# A nanobody against a DUF393 domain-containing protein

Target, from an Actinomycetota bacterium: MTPSLQPLVVIYDGDCRFCRAFAQIARRVARPPGIRLLPFDDPRAARILEVVPEEVRHMSVHAADSRGLASATEAFRLILTRLRGGRLLLATGVHRVYPVVARNRSLIGRFVPDLPRPPVA

Starting nanobody: EVQLVESGGGLVQAGGSLRLSCAASGSISTIYLMGWYRQAPGKQRVVVASISLEGRAEYSNSVKGRFTISRDNAKNTVYLQMNSLKPEDTAVYYCWLFDENADLYWGQGTQVTVSS

Predicted complex (target, then binder):
Amino acid sequence: MTPSLQPLVVIYDGDCRFCRAFAQIARRVARPPGIRLLPFDDPRAARILEVVPEEVRHMSVHAADSRGLASATEAFRLILTRLRGGRLLLATGVHRVYPVVARNRSLIGRFVPDLPRPPVA
Amino acid sequence: EVQLVESGGGLVQAGGSLRLSCAASGSISTIYLMGWYRQAPGKQRVVVASISLEGRAEYSNSVKGRFTISRDNAKNTVYLQMNSLKPEDTAVYYCWLFDENADLYWGQGTQVTVSS
């Protein structure tokens, strides 16, 4: 069996410029079967995120696959596994800086183009 | 499209046990998460437990150690074993599932009543 190539459902902050830019890049470079992107305010996202403690629910990206719902650094790691070149990036350990990037995403977003949200799939 | 059928609710004395079941049928995509939430009269719904396709379970603090969630992937069925029940557990219990298409479905609910 080859169970590892299922679509990844990614839930992200659609009001964040940095987050939208990352989502657009991820959509374009995702390997099949791809990723499905939901912003936090999508009704489906709101319902499934009820399983995440309220105090951290909107502080990070989330990802779901057959292993369940992951958040923050682990979600980012899962996203990288689905991108072209992502395994090489994971080998560097770059995903471990996710908490610093996430805490500063509003500031970092000032240096990123204001891209639209990717289509909801 | 997808139907969820819950069973196993009822009336039980405090300290007792119940086992809830919920079977999914219809046009089912791969189910990433199944779980339960509950809603007591006049209260907001709260998540009780969830379980992933690979068996990773999560519980709310109020039920840890007393409730056990499990799932039979061949039957697309989720179970909730509820032990050491308290009157505070009285609620309508709803099963739900979340699939690989990011679609969320839930059932009609089953009443659980725990008497003193």
């Amino acid at each position: 069996m080859t169970p590892s190539l299922q679509p990844l459902v990614v839930i992200y902050d659609g009001d964040c410029r940095f987050c939208r830019a990352f989502a657009q890049i991820a959509r374009r470079v995702a390997r099949p079967p791809g990723i499905r992107l939901l912003p936090f305010d999508d009704p489906r996202a709101a319902r499934i995120l009820e399983v995440v403690p309220e105090e951290v629910r909107h502080m990070s990206v989330h990802a779901a696959d057959s292993r369940g719902l992951a958040s923050a650094t682990e979600a980012f790691r899962l996203i990288l596994t689905r991108l072209r070149g992502g395994r090489l990036l994971l080998a560097t350990g770059v995903h471990r800086v996710y908490p610093v990037v996430a805490r500063n995403r509003s500031l970092i977003g000032r240096f990123v183009p204001d891209l639209p949200r990717p289509p909801v799939a | 499209e997808v139907q969820l059928v819950e069973s196993g609710g009822g009336l039980v004395q405090a300290g007792g046990s119940l086992r809830l079941s919920c079977a999914a049928s219809g046009s089912i995509s791969t189910i990433y998460l199944m779980g339960w939430y509950r809603q007591a009269p006049g209260k907001q719904r709260v998540v009780v437990a969830s379980i992933s396709l690979e068996g990773r379970a999560e519980y709310s603090n109020s039920v840890k150690g007393r409730f056990t969630i499990s799932r039979d992937n061949a039957k697309n069925t989720v179970y909730l074993q509820m032990n050491s029940l308290k009157p505070e557990d009285t609620a309508v219990y709803y099963c739900w599932l979340f699939d690989e298409n990011a679609d969320l479905y839930w059932g009609q609910g089953t009443q659980v009543t725990v008497s003193s």

Residues were numbered sequentially along each chain, not by an antibody scheme. All structures and binding effects here were computed, not measured.

The nanobody's CDR1 and CDR2 met a target loop around Ser66 and Arg67. CDR3 lay across the target's strand residues Val9, Arg36 and Leu38 and, with the framework, against a helix bearing Arg44, Arg47 and Ile48. Each mutant carried replacements in the nanobody and was compared with the template, the best design so far.

## CDR2 and CDR3 contacts

The first mutant had valine in place of Leu53, which packed on target Ser66 and shared a backbone hydrogen bond with it, and lysine in place of Arg56, which grazed target Arg67. The pair was predicted to be tolerated, but without a gain the starting design remained the template. Val53 kept the packing without the bond, while Lys56 bonded to the target's Leu69 backbone, perhaps compensating.

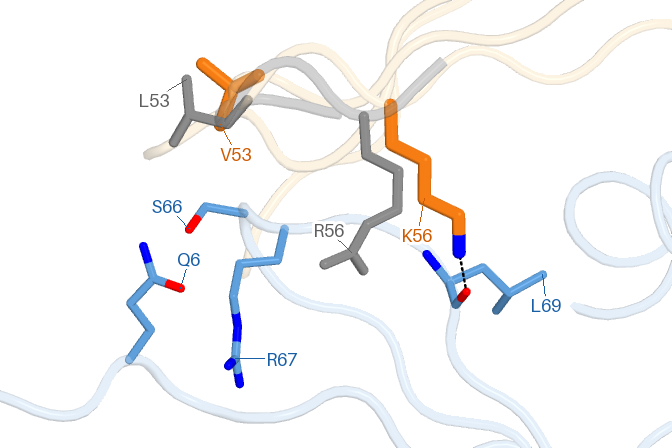
Valine at 53 and lysine at 56 near target Ser66, Arg67 and Leu69, with old side chains gray, new ones orange and target residues blue. Here and below, any dashes link polar atoms that lie close in one sampled model; the discussion ignores those that don't recur across predictions.

Next came alanine in place of Glu54, which hydrogen-bonded to target Ser66 and packed on Arg67, with proline in place of Phe98, which rested on target Val9 and Ile48. Predicted affinity decreased. The nanobody adopted another pose, with Ala54 at target Glu74 and Pro98 at Gly68, possibly because two anchors had been removed together.

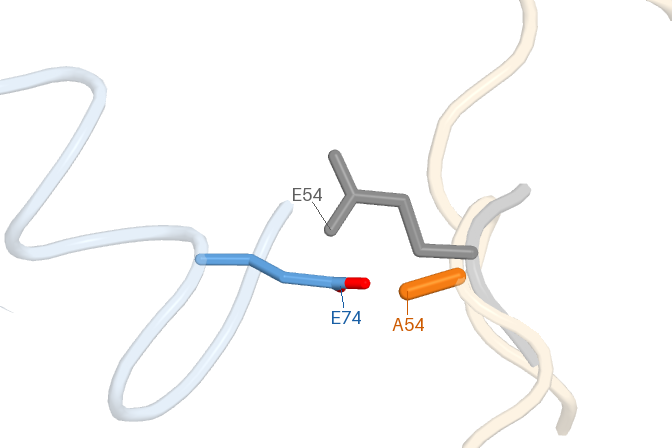
Alanine at 54 near target Glu74, with the old binder overlaid on the new pose.

Glutamate in place of Leu53, the Ser66 contact, was paired with isoleucine in place of Glu100, which touched target Pro7 and made a backbone-mediated bond to Arg36. This mutant was much less likely to bind, by the model. No reliable pose emerged to show which replacement was responsible.

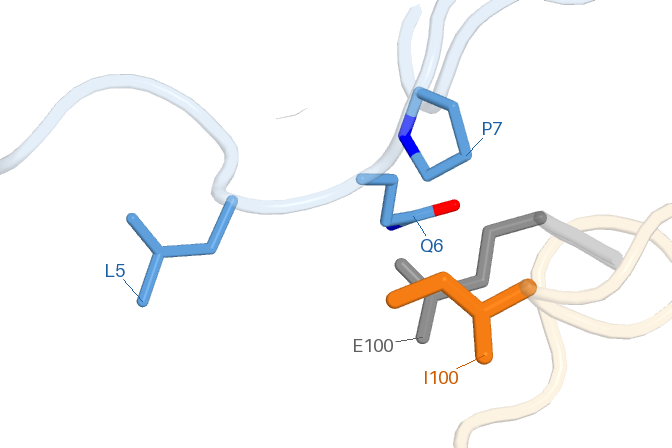
Isoleucine at 100 near target Leu5, Gln6 and Pro7.

Another mutant combined aspartate in place of the hydrophobic Phe98 with glutamine in place of Asn101, a hydrogen-bond partner of target Arg36. Predicted affinity fell sharply, and the placement became uncertain. Burying a charge against target Val9 and Ile48 was a plausible cost, though the longer amide may also have contributed.

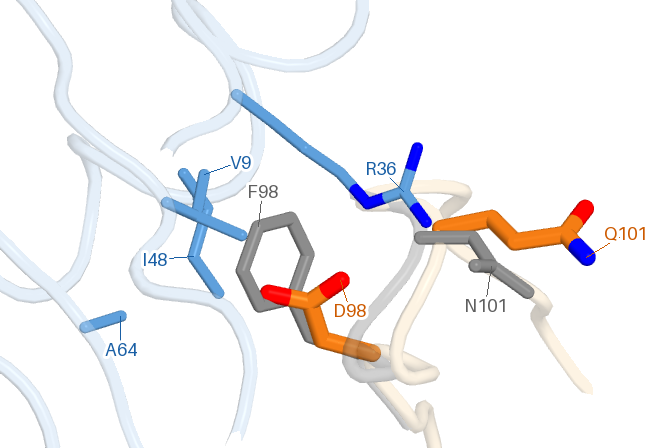
Aspartate at 98 and glutamine at 101, overlaid on the earlier pose near target Val9, Arg36 and Ile48.

## Around the target's Ser66 loop

Alanine in place of Ser52, which bonded to the target's Arg67 backbone, came with threonine in place of Asn101, the Arg36 partner. The combination was predicted to be damaging. Ala52 still packed on Arg67, but Thr101 only brushed Arg36. Both hydrogen bonds were gone, as was Glu100's bond to Arg36, which probably explained the decline.

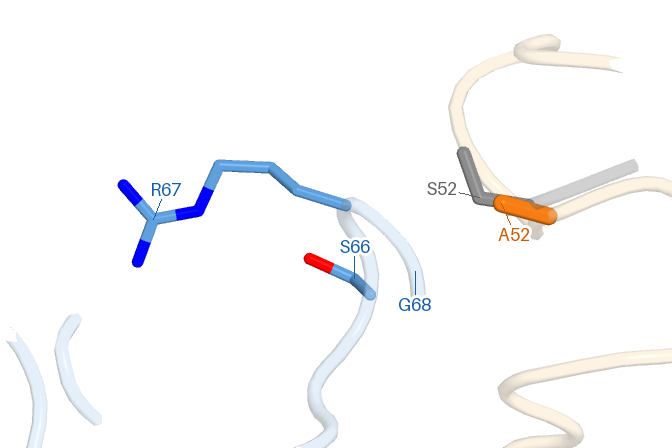
Alanine at 52 beside target Ser66, Arg67 and Gly68.

Arginine in place of Glu54 reversed the charge beside target Ser66 and Arg67. Alone, it was predicted to be severely damaging. The model found no dependable pose; repulsion from Arg67 was a likely cause.

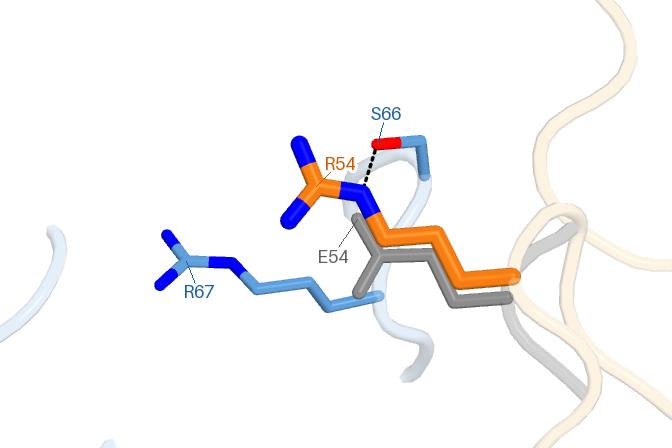
Arginine at 54 beside target Ser66 and Arg67.

Isoleucine in place of Leu53, on target Ser66, accompanied glutamate in place of Arg56, at the fringe of target Arg67. Predicted affinity dropped steeply, with no settled pose. The earlier contacts offered little explanation, since the similarly branched valine had been tolerated at 53.

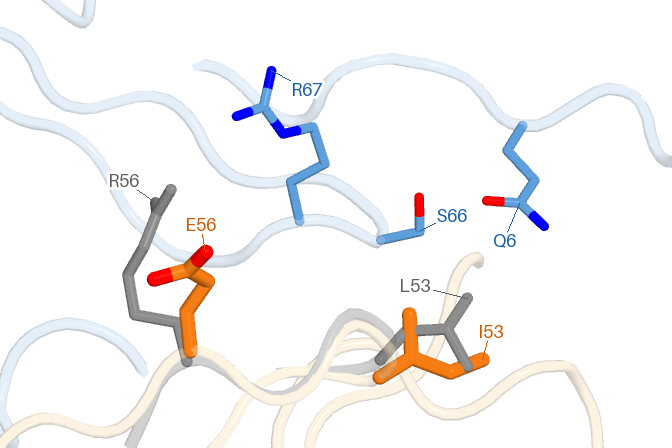
Isoleucine at 53 and glutamate at 56 near target Gln6, Ser66 and Arg67.

## The aromatic positions of CDR1 and CDR3

Histidine in place of Tyr32 altered a ring that packed on target Gln6, Ala64, Asp65 and Ser66 and bonded to the Pro7 backbone. By the model, binding became far less likely. No convincing complex formed, suggesting that the shorter side chain could not bridge these two target loops.

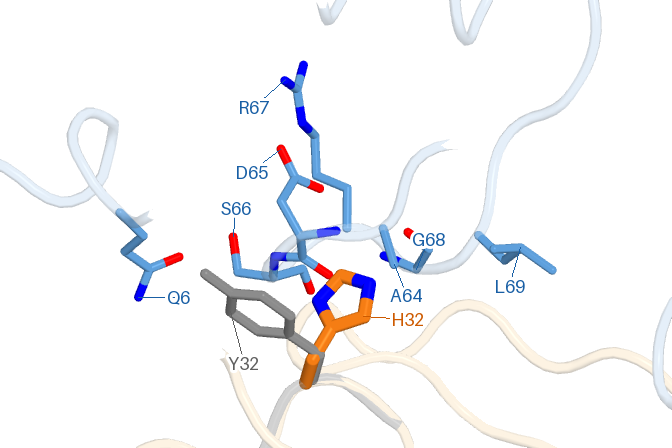
Histidine at 32, overlaid on the earlier pose near target Gln6, Ala64, Asp65 and Ser66.

The next mutant had asparagine in place of Glu58, which lacked a steady target contact, and leucine in place of Phe98, on target Val9 and Ile48. It was predicted to be advantageous and became the template. Leu98 kept only Ile48, and Asn58 made no steady contact. Elsewhere, the nanobody's Asn101 gained a bond to target Arg44, and its Arg45 drew away from the like-charged target Arg47. The smaller hydrophobe may have let CDR3 settle, but neither replacement was tested alone.

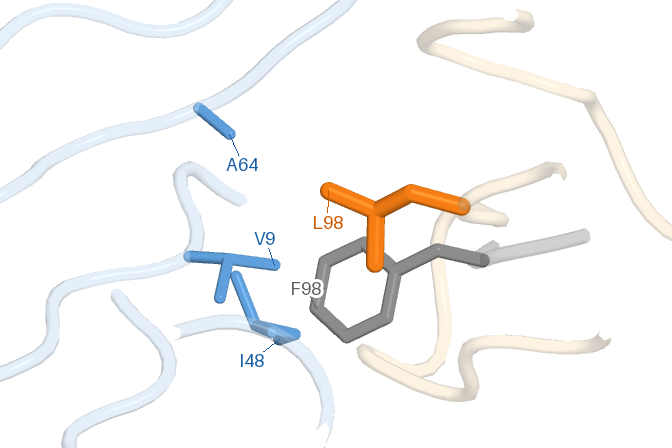
Leucine at 98 near target Val9, Ile48 and Ala64.

Phenylalanine in place of Tyr32, the link to target Pro7, was combined with glutamine in place of Glu54, beside target Ser66 and Arg67. The pair was predicted to be highly damaging and yielded no trustworthy pose. Losing either the tyrosine hydroxyl or the negative charge could have mattered.

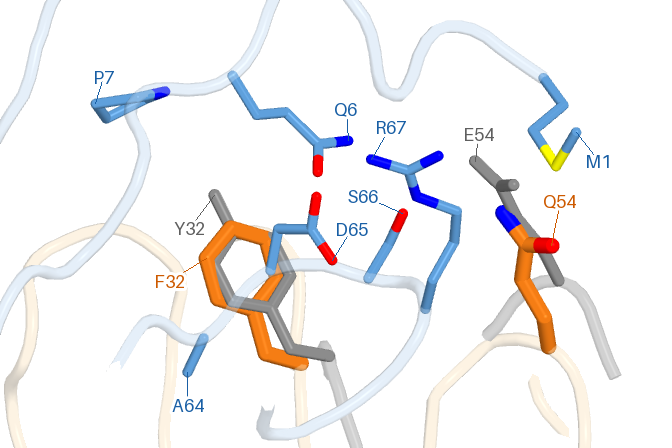
Phenylalanine at 32 and glutamine at 54 near target Gln6, Pro7, Ser66 and Arg67.

## CDR3 and the target's arginines

Isoleucine in place of Thr30, which skimmed target Pro3, came with phenylalanine in place of Leu104, which by now packed on target Arg47, Ile48 and Val51. Predicted affinity increased, and both were carried into the template. Ile30 packed on target Gln6, while Phe104 kept leucine's partners. Added nonpolar surface at either position may have helped.

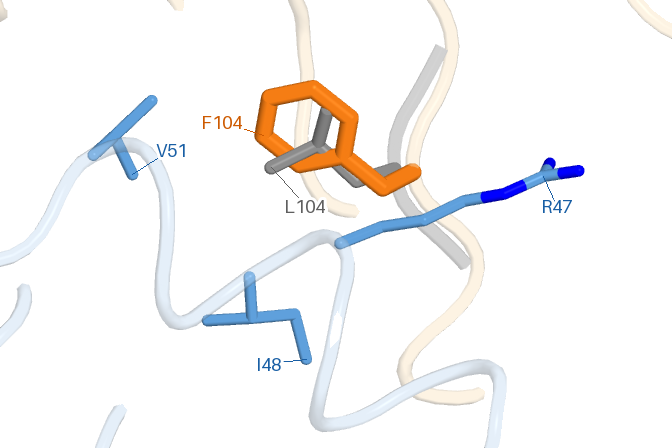
Phenylalanine at 104 against target Arg47, Ile48 and Val51.

Glutamate in place of Phe104 then put a charge where the ring had met those helix residues. This mutant was more likely to bind, by the model, and took over as template. Glu104 left Ile48 and Val51, packed on target Arg44 and Arg47, and formed a salt bridge with Arg47. The nanobody's Tyr37 gained a bond to the Arg47 backbone, although its Arg45 lost a salt bridge to target Glu50. Charge complementarity probably outweighed the losses.

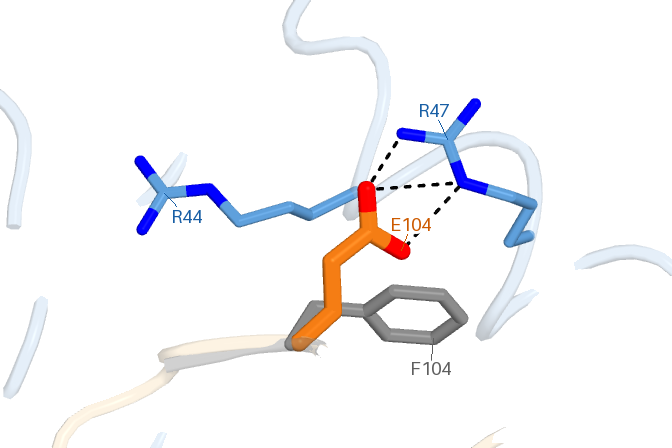
Glutamate at 104 near target Arg44 and Arg47, with the old binder overlaid on the new pose.

Aspartate in place of Asn101 introduced an acid at the contact with target Arg36. Predicted affinity decreased greatly, and no credible pose remained. The contacts did not explain this, as an acid might have been expected to suit arginine.

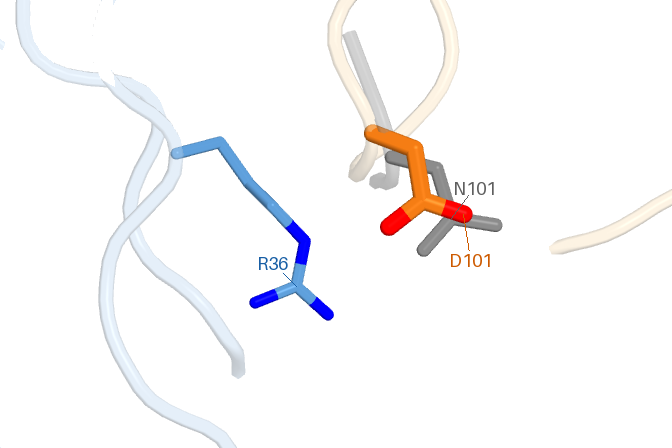
Aspartate at 101, overlaid on the earlier pose near target Arg36.

Glycine in place of Glu54, on target Ser66 and Arg67, was paired with leucine in place of Glu104, the salt-bridge partner of target Arg47. Together they were predicted to be very damaging. The model could not place the nanobody reliably, perhaps because both ends of the interface had lost an acid facing an arginine.

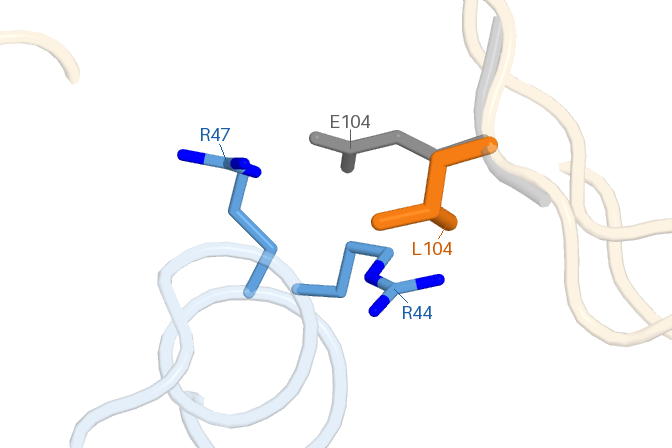
Leucine at 104, overlaid on the earlier pose near target Arg44 and Arg47.

Leucine in place of Glu104, against target Arg44 and Arg47, was then tried alone. It too made binding much less likely, by the model. Leu104 returned to Arg47, Ile48 and Val51, but the salt bridge and the nanobody's Tyr37 contacts vanished. Nonpolar packing apparently could not substitute for charge pairing here.

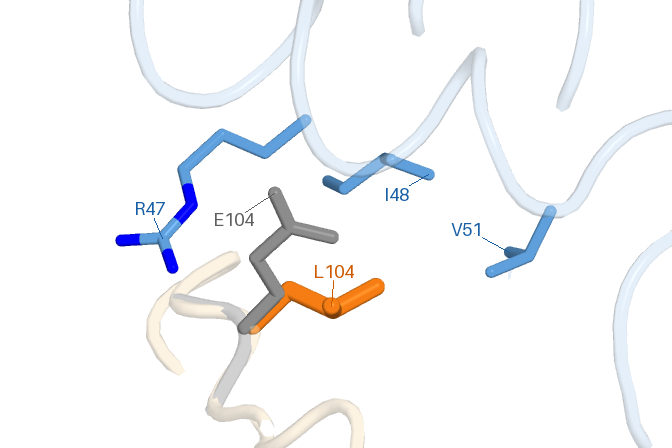
Leucine at 104 near target Arg47, Ile48 and Val51, with the old binder overlaid on the new pose.

## CDR2 beside the target's Arg67

Tyrosine in place of Glu54, on target Ser66 and Arg67, came with phenylalanine in place of Leu98, on target Ile48. Predicted affinity was essentially unchanged, and the template stayed. Tyr54 kept the backbone bond to Ser66, packed on Arg67 and bonded to the target's Met1 backbone. Phe98 added target Val9 and Arg44, while the nanobody's Ala102 lost Val9 and Leu38. Gains and losses seemed to balance, so an acid at 54 was not indispensable in this pairing.

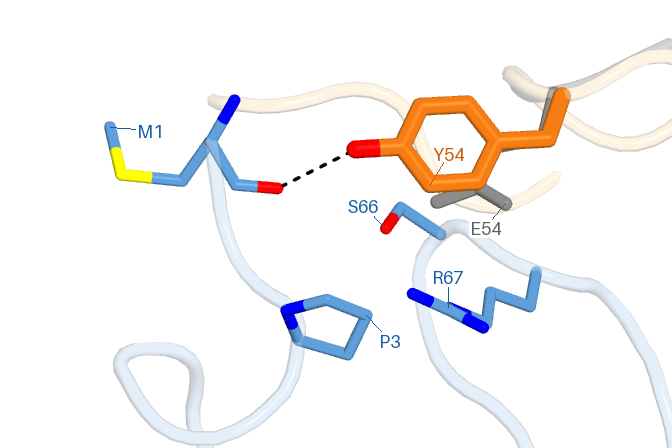
Tyrosine at 54 near target Met1, Pro3, Ser66 and Arg67.

Glutamine in place of Ser52 lengthened the side chain that bonded to the target's Arg67 backbone. It was predicted to be strongly damaging and left the pose unresolved. There was probably too little room against the loop.

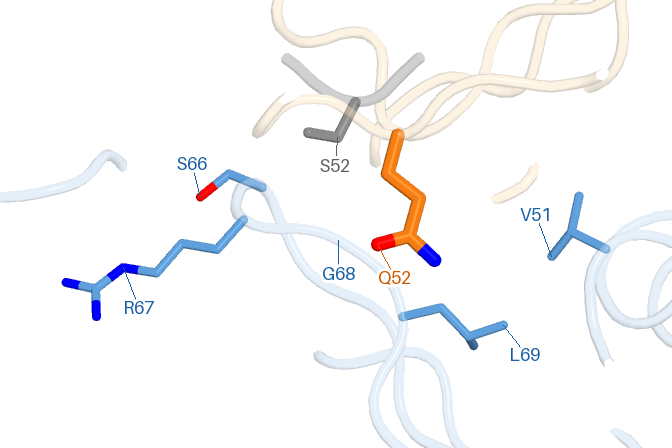
Glutamine at 52 near target Ser66, Arg67, Gly68 and Leu69.

## The interface as a whole

The best design carried Ile30, Asn58, Leu98 and Glu104. It had a confidently modelled interface and was far more likely to bind than the starting nanobody, by the model.

Its sequence: EVQLVESGGGLVQAGGSLRLSCAASGSISIIYLMGWYRQAPGKQRVVVASISLEGRANYSNSVKGRFTISRDNAKNTVYLQMNSLKPEDTAVYYCWLLDENADEYWGQGTQVTVSS

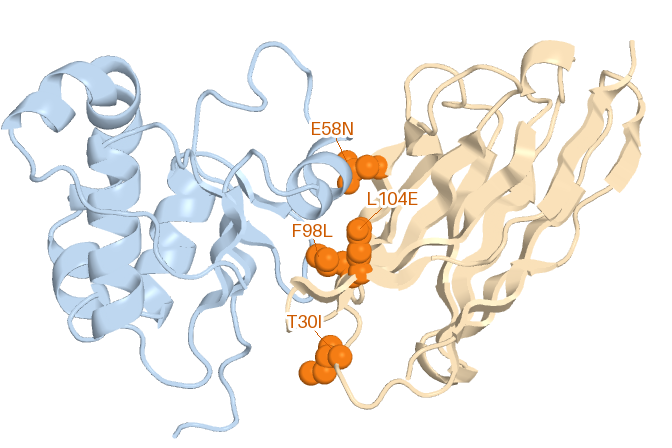
The final complex, with the target pale blue, the nanobody pale orange and side chains differing from the start as orange spheres.

Against the target's helix, the predictions favored an acid at nanobody position 104 to pair with Arg47, and leucine or phenylalanine at 98 to cover Ile48, flanked by the nanobody's Tyr37, Trp96 and Trp106. At the target's loops, they favored tyrosine at 32, a small hydrogen-bonding serine at 52, and glutamate or possibly tyrosine at 54. Neutral asparagine at 101 was preferred opposite target Arg36.

The predictions argued against histidine at 32, glutamine at 52, arginine at 54, aspartate at 101 and leucine at 104, each damaging alone. Proline and aspartate at 98 also looked unfavorable, though both were tested only alongside other replacements.